Side-chain recognition between a nanobody and a Photobacterium protein

The target was a substrate binding domain-containing protein from Photobacterium damselae, possibly a single domain of the full protein. The binder was a nanobody of 120 residues.

Target sequence: MNWSHHPKFLAQYPEVKVEIELENRMVDINSENIDLGIRIGRPVDSGLHARMLLPNQTWLCASPTYLANSEPLNSPHDLENHNCLLLNNDRQKVYWYFNNGKQCLRVSVAGNITSKGGTPLVEAAIAHGGVVLMSNWMMVDLVKEGKLIRCLPNWHSSLHEGSSGEIYAVYSGSKFPRPALRAFIDFLVAEINNIDLSL

Starting nanobody: DVQLVESGGGLVQAGGSLGLSCAASGTIFRILYIGWYRQAPGKQREMVATSTNGDEKDYADSAKGRFTISRDNAKNTVYLQMNSLKPEDTAVYYCNYLVRNEDGSNDRYWGQGTQVTVSS

Here is the predicted structure of the unmutated complex.
Amino acid sequence: MNWSHHPKFLAQYPEVKVEIELENRMVDINSENIDLGIRIGRPVDSGLHARMLLPNQTWLCASPTYLANSEPLNSPHDLENHNCLLLNNDRQKVYWYFNNGKQCLRVSVAGNITSKGGTPLVEAAIAHGGVVLMSNWMMVDLVKEGKLIRCLPNWHSSLHEGSSGEIYAVYSGSKFPRPALRAFIDFLVAEINNIDLSL
Amino acid sequence: DVQLVESGGGLVQAGGSLGLSCAASGTIFRILYIGWYRQAPGKQREMVATSTNGDEKDYADSAKGRFTISRDNAKNTVYLQMNSLKPEDTAVYYCNYLVRNEDGSNDRYWGQGTQVTVSS
């Protein structure tokens, strides 16, 4: 999620305070005193309310300079020969998932750059650091500008097995969230609807 | 099926100028990236100048202000104009294309190289 939009919200709602925590784990928003979570994939937790923010896809991207100076990347298995920019790595094996309608593949990926947030990984990709798998709305303008190349475009790629790639706002409590929380969710939906994802 | 042919190399005196060209032949669906690289004896190949399909250009620090990359899309040809040449510019110069194929794959192509020699 692009957090650069929250200053506009605070200008409209000056009495509201926003604290942002970036975590690369399954955060239990009920027990960790969190008002709102942003998650990729439909939540299955029956104690939470969810609102879809974006029917989104993840794209595999790398810079042209990186691709010109590395091994070919023309199938998901080729990723085993690439520096993959990883979202969190609690020192566990990381897998990326690919589906082209004929095959479903799970690929073990590795690399020397990890981050809890997606923005540093996208910046590392621009700097020729490797291959990133992240939400397309984070990278679409960079691809249009030629700073990044969408790789394996005939494969549906995902960070999670069986994931559709949608982004959800997840919150707990009553079926009617507090007015400040509702206002913030409505603001996010409006800002996301203005994003042009076409290439 | 794509072949890259560099031309324009040769011997030139320090302070002089030289224009390199790289023509691509064969079927090309979409060019994503074009680069000029060079390799002096005993050294690693290094980037000199690059251009993307979005017209973003980048130059190595050693080339800024002296070299200019350009291209003629109608001819599938890229150029490197090199001015104020120095003996340390002596190298084999290679062009490189990154091409998107119809099936969504990418291929990279290298030319055979053209020798540039700058005498003092």
């Amino acid at each position: 999620m692009n957090w650069s939009h929250h200053p506009k919200f605070l200008a409209q709602y000056p009495e509201v305070k926003v604290e942002i925590e970036l975590e690369n784990r399954m955060v239990d928003i009920n027990s960790e005193n969190i008002d709102l979570g942003i998650r990729i994939g439909r939540p299955v937790d029956s104690g939470l309310h969810a609102r879809m923010l974006l029917p989104n896809q993840t794209w595999l991207c790398a810079s042209p300079t990186y691709l010109a100076n590395s091994e070919p990347l023309n199938s998901p298995h080729d990723l085993e020969n690439h520096n993959c920019l990883l979202l969190n790595n609690d020192r566990q094996k990381v897998y990326w998932y690919f589906n082209n309608g004929k095959q479903c593949l799970r690929v073990s990926v590795a690399g020397n750059i990890t981050s809890k947030g997606g923005t540093p990984l996208v910046e590392a990709a621009i700097a020729h650091g490797g291959v990133v798998l992240m939400s397309n709305w984070m990278m679409v303008d960079l691809v249009k500008e030629g700073k990044l190349i969408r790789c394996l475009p005939n494969w549906h790629s995902s960070l999670h097995e069986g994931s559709s790639g949608e982004i959800y706002a997840v919150y707990s409590g009553s079926k009617f969230p507090r007015p400040a929380l509702r206002a913030f969710i409505d603001f996010l939906v409006a800002e996301i609807n203005n994003i042009d994802l076409s290439l | 099926d794509v072949q890259l042919v560099e031309s324009g190399g040769g011997l030139v005196q320090a302070g002089g100028s030289l224009g390199l060209s790289c023509a691509a032949s064969g079927t090309i669906f979409r060019i994503l990236y074009i680069g000029w690289y060079r390799q002096a004896p005993g050294k690693q190949r290094e980037m000199v100048a690059t251009s993307t399909n979005g017209d973003e250009k980048d130059y190595a620090d050693s080339a800024k202000g002296r070299f200019t990359i350009s291209r003629d899309n109608a001819k599938n040809t890229v150029y490197l104009q090199m001015n104020s040449l120095k003996p340390e510019d002596t190298a084999v110069y290679y062009c490189n294309y990154l091409v998107r194929n119809e099936d969504g794959s990418n291929d990279r192509y290298w030319g055979q190289g053209t020798q540039v020699t700058v005498s003092s």

Residues are numbered sequentially along each chain, without an antibody scheme. The site on the target comprised helical residues (P64, T65, L67, A68, N69, E145) and loop residues (S70, N74, H128, G146, K147, I149, R150, P153, N154). All structures and effects on binding described here were computed, and none was measured. Each mutant was made from, and compared with, the current lead, initially the starting nanobody.

The first mutant combined E56→Q in CDR2 with G104→V in CDR3. E56 had rested against the target's K147, and G104 had grazed its P153 and N154. By the model, this mutant was far less likely to bind. Q56 only brushed the target's E145 and K147, while V104 pressed on P153 and N154. Losing a negative charge beside a lysine or losing glycine's flexibility could each have been responsible.

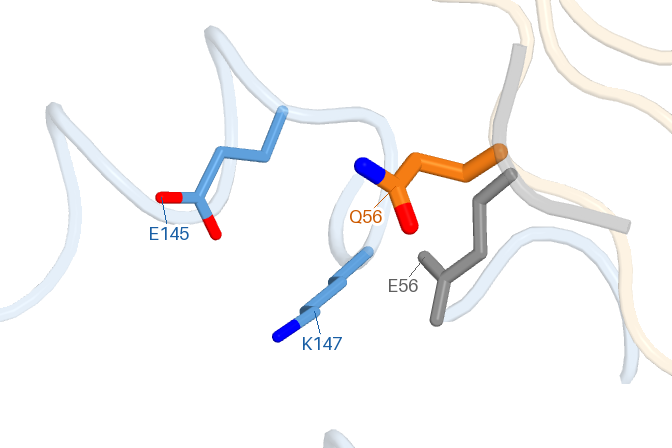
E56→Q near the target's E145 and K147, with the old side chain gray, the new one orange and target residues blue. Here and below, any dashes link polar atoms that lie close in one sampled model; only those that persist from model to model count as bonds in the text.

Two CDR3 substitutions, D103→L and R108→V, came next. The backbone of D103 had hydrogen-bonded to the target's N154, and R108 had lain against the target's A68, bonding to the backbone of A68 and S70. The pair was predicted to be strongly deleterious. L103 kept its backbone bond, but V108 merely skimmed L67 and A68. The binder's W110 replaced Y33 against A68, and N106 lost its bond to the target's N74. Valine's lack of a side-chain donor may have mattered, though D103→L could also have contributed.

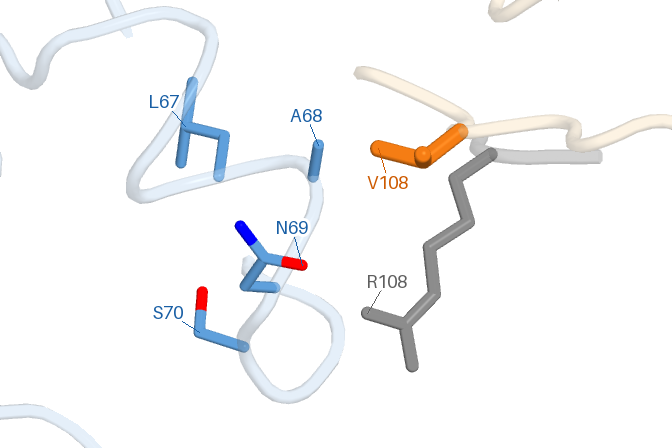
R108→V beside the target's L67, A68, N69 and S70.

L32→S in CDR1 was paired with N53→L in CDR2. L32 had leaned on the target's I149, and N53 had just reached its G146. Affinity was expected to fall sharply. The model could not place this mutant reliably, so the cause remained uncertain, although serine offers an isoleucine little hydrophobic surface.

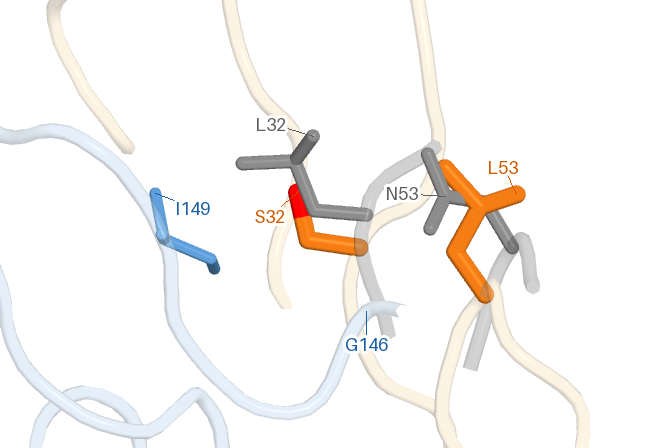
L32→S and N53→L with the target's G146 and I149.

S105→T altered a CDR3 residue that sat against the target's N74. It was predicted to be beneficial, and the mutant became the current lead. T105 kept the same partner, and its extra methyl group may have fitted more snugly or steadied the loop.

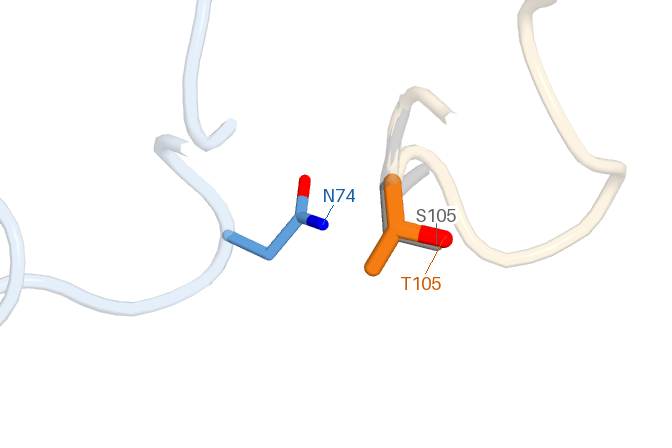
S105→T next to the target's N74.

N96→Y and R108→S were introduced together in CDR3. N96 had lightly touched the target's A68, where R108 was anchored to the backbone. The model rated this mutant less likely to bind. Y96 settled on A68 and the binder's T52 bonded to the backbone of the target's E145, but S108 only grazed L67. The binder's Y33 left T65 and A68, and framework Y37 lost its bond to the target's N69. The new ring may have displaced Y33, or serine may have been too short to hold the anchor.

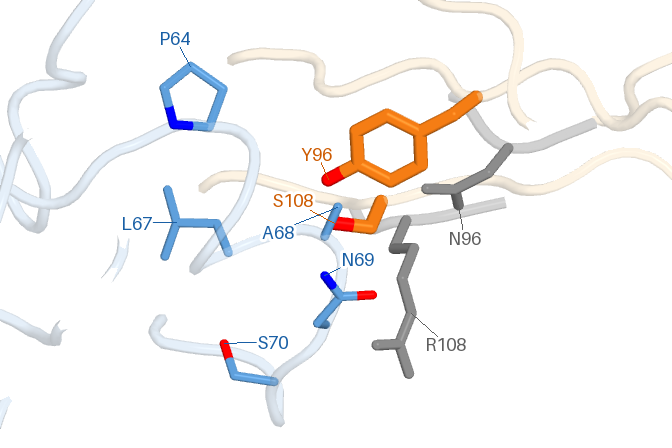
R108→S and N96→Y near the target's P64, L67, A68, N69 and S70.

L32→T changed only the binder residue lying on the target's I149. This substitution was expected to reduce affinity. T32 still met I149, the binder's L98 gained the target's P64 and A68, and E56 traded K147 for a hydrogen bond to the target's H128. A hydroxyl group was probably a poor match for the nonpolar isoleucine.

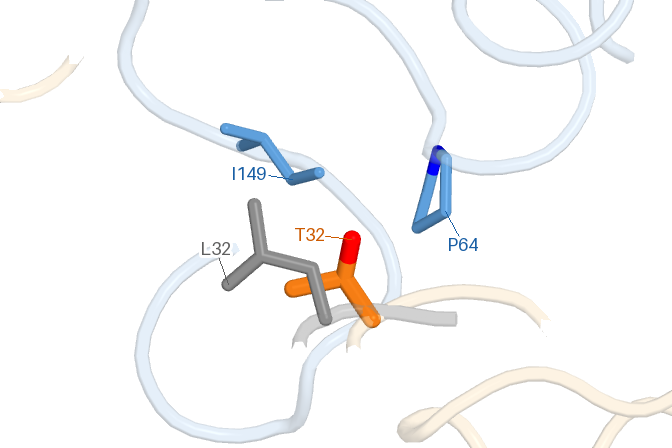
L32→T with the target's P64 and I149.

In CDR3, R100→K replaced an arginine that had hydrogen-bonded to the backbone of the target's R150. The prediction was strongly deleterious. K100 found no stable partner, although the binder's L98 picked up the target's P64. Since the charge was preserved, arginine's reach and guanidinium geometry were the likely requirements.

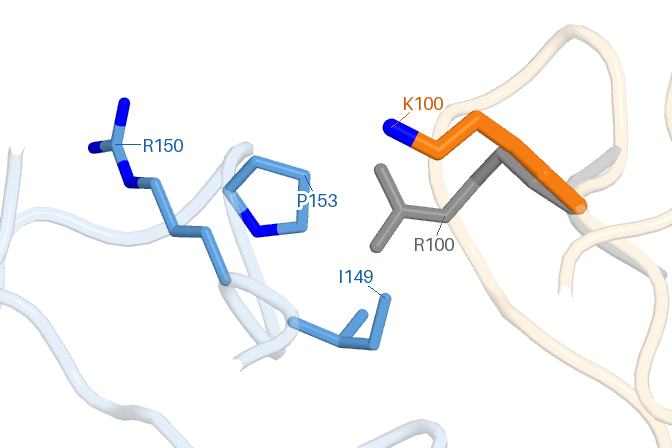
R100→K near the target's I149, R150 and P153.

Y33→L removed a CDR1 ring that had covered the target's P64, T65 and A68. Binding became far less likely, by the model. L33 reached P64 alone, suggesting that leucine was too small to span this helical surface.

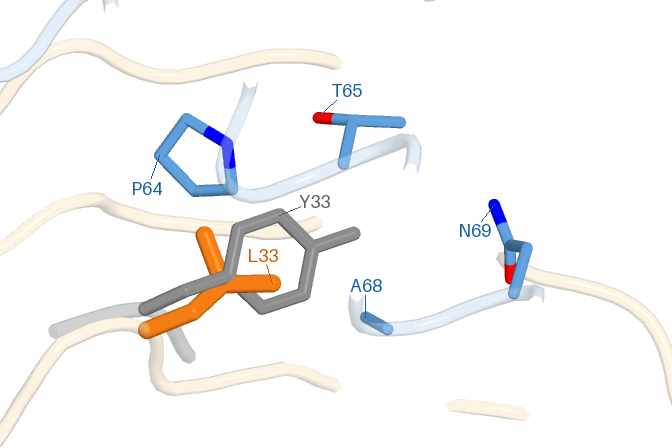
Y33→L facing the target's P64, T65, A68 and N69.

L98→V shortened a CDR3 side chain that had nestled against the target's L67. A large loss of affinity was expected, and no dependable binding arrangement emerged. Valine may have fallen short of L67, but there were no reliable contacts to confirm this.

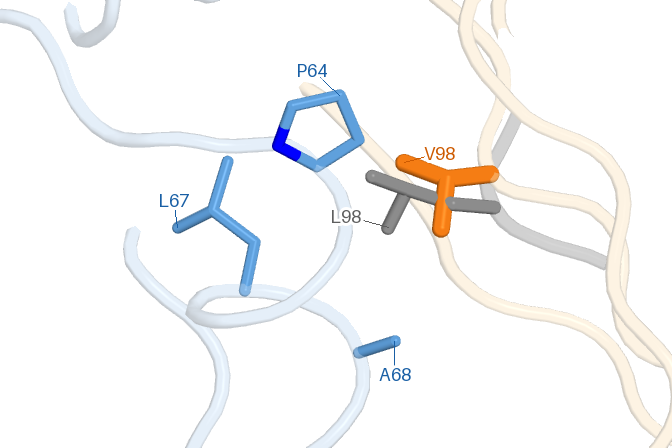
L98→V with the target's P64, L67 and A68.

R108→K exchanged the arginine that lay on the target's A68 and bonded to the backbone of A68 and S70. It was expected to enhance affinity and was carried forward with T105 in the current lead. K108 preserved those interactions, the binder's L98 gained A68, and E56 moved from the target's K147 to bond with H128. Lysine's compact ammonium group presumably satisfied the backbone carbonyls while allowing its neighbors a closer fit.

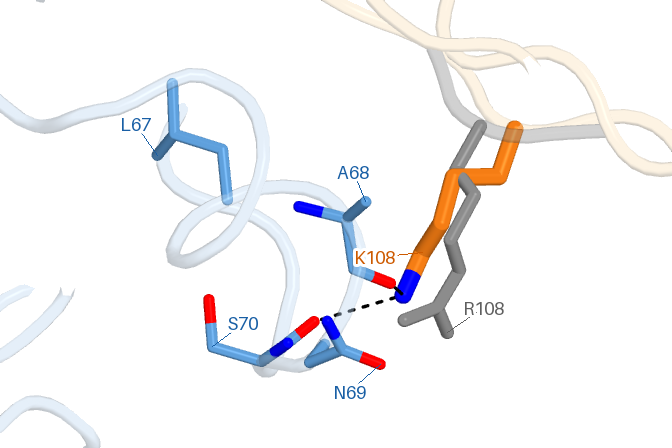
R108→K beside the target's L67, A68, N69 and S70.

Y33→L was then repeated in this new background, where the tyrosine still covered the target's P64, T65 and A68. It was predicted to be strongly deleterious. L33 retained only P64, while the binder's T52, E56 and L98 parted from the target's P64, H128 and A68, respectively. The ring seemed to help seat the surrounding interface.

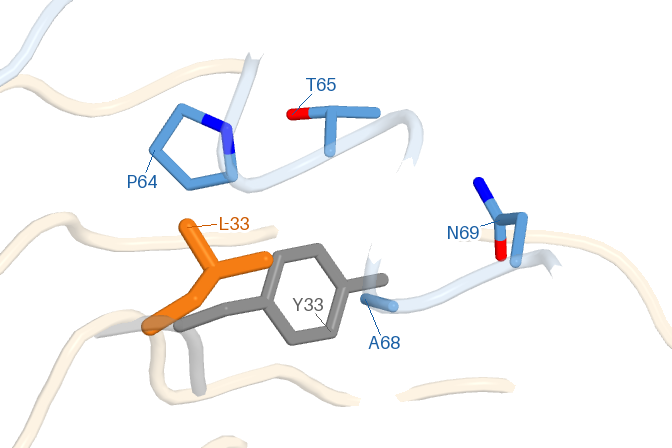
Y33→L in the K108 background, with the target's P64, T65, A68 and N69.

L98→M replaced the leucine now touching both L67 and A68 of the target. The model judged the mutant much less likely to bind. M98 kept L67 but lost A68, and an added bond from the binder's K108 to the L67 backbone did not compensate. Leucine's branched shape apparently mattered beyond its hydrophobicity.

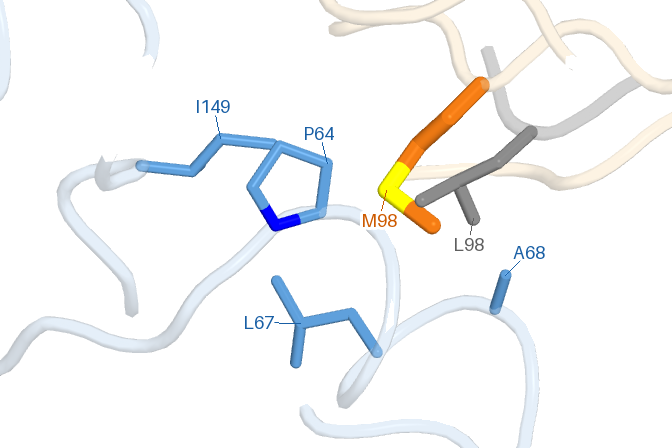
L98→M among the target's P64, L67, A68 and I149.

Another mutant joined L98→F to G104→P. L98 had lain on the target's L67 and A68, and G104 had brushed its P153. The combination was expected to reduce affinity greatly, and its placement on the target was unreliable. An oversized ring or a proline-constrained loop could each account for this.

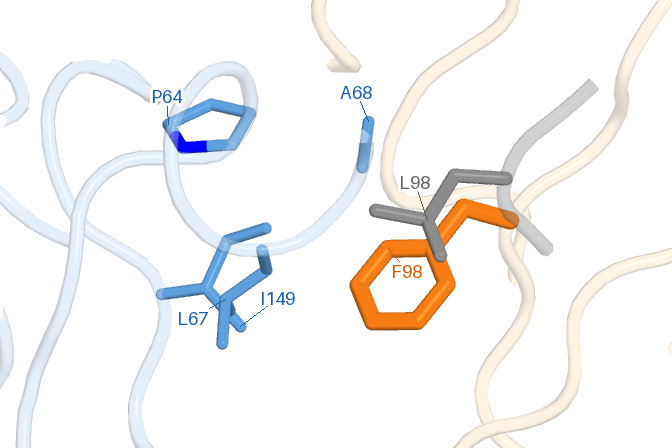
L98→F among the target's P64, L67, A68 and I149.

Y33→Q put an amide in place of the ring over the target's P64, T65 and A68. The predicted effect was strongly deleterious. Q33 touched P64 and hydrogen-bonded to T65, but both it and the binder's L98 lost A68. Nearby, the binder's T52 shifted to the target's G146 and E56 returned to K147, leaving the binder's D58 to bond with H128. New polar contacts apparently could not replace broad aromatic packing.

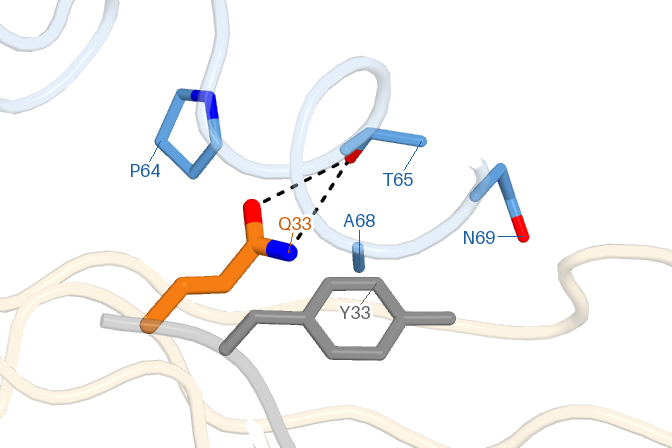
Y33→Q facing the target's P64, T65, A68 and N69.

L32→V trimmed the leucine resting on the target's I149. The substitution was predicted to be neutral, and the current lead kept its leucine. V32 maintained the contact, and the binder's R100 also reached I149. Valine resembles threonine in shape, so the contrast between them suggested that nonpolar character mattered more here than length.

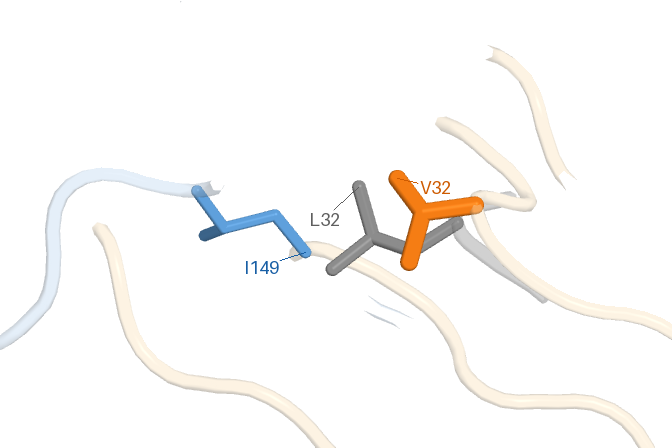
L32→V against the target's I149.

N53→I and K57→I were combined in CDR2. N53 had skimmed the target's E145 and G146, whereas K57 had no consistent partner. This mutant was more likely to bind, by the model, and became the current lead. I53 lay against G146, where the absence of a side chain may have welcomed a nonpolar group. I57 stayed out of steady contact, but the gain could not be assigned to either substitution alone.

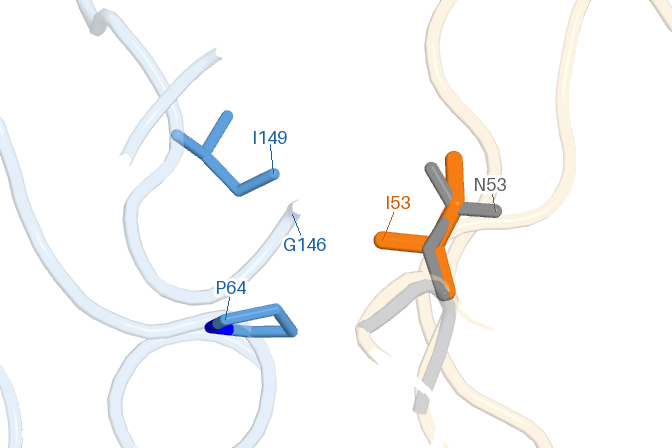
N53→I near the target's P64, G146 and I149.

The best design overall carried N53→I, K57→I, S105→T and R108→K. Its interface was modelled with confidence, and it was predicted to be far more likely to bind than the starting nanobody.

Final nanobody: DVQLVESGGGLVQAGGSLGLSCAASGTIFRILYIGWYRQAPGKQREMVATSTIGDEIDYADSAKGRFTISRDNAKNTVYLQMNSLKPEDTAVYYCNYLVRNEDGTNDKYWGQGTQVTVSS

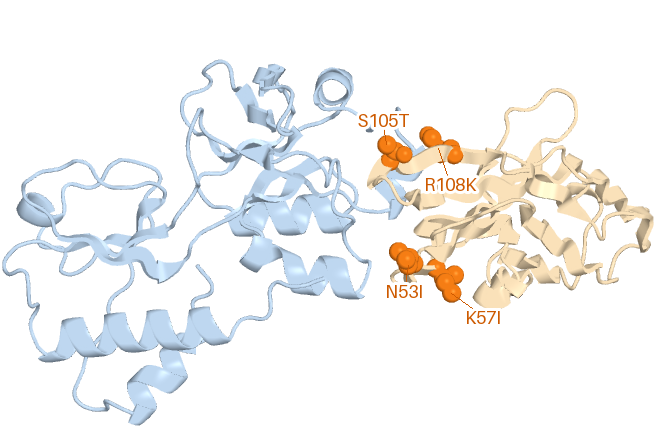
The final complex, with the target pale blue, the binder pale orange and the substituted side chains as orange spheres.

For this target, the predictions favored a closely fitted nonpolar center: the binder's Y33 across the target's P64, T65 and A68, L98 against L67 and A68, and leucine or valine at binder position 32 on I149. Around it they favored basic side chains matched to the target's backbone, with arginine at position 100 for R150 and lysine at 108 for A68 and S70. Threonine at binder position 105 suited the target's N74. Isoleucines at 53 and 57 were supported only as a pair, and E56, D103 and G104 were changed only in deleterious double mutants, leaving their individual roles open. The predictions argued against removing the ring at 33, reshaping L98, making position 32 polar or, more tentatively, placing a short side chain at 108. They also cautioned against treating arginine and lysine as interchangeable.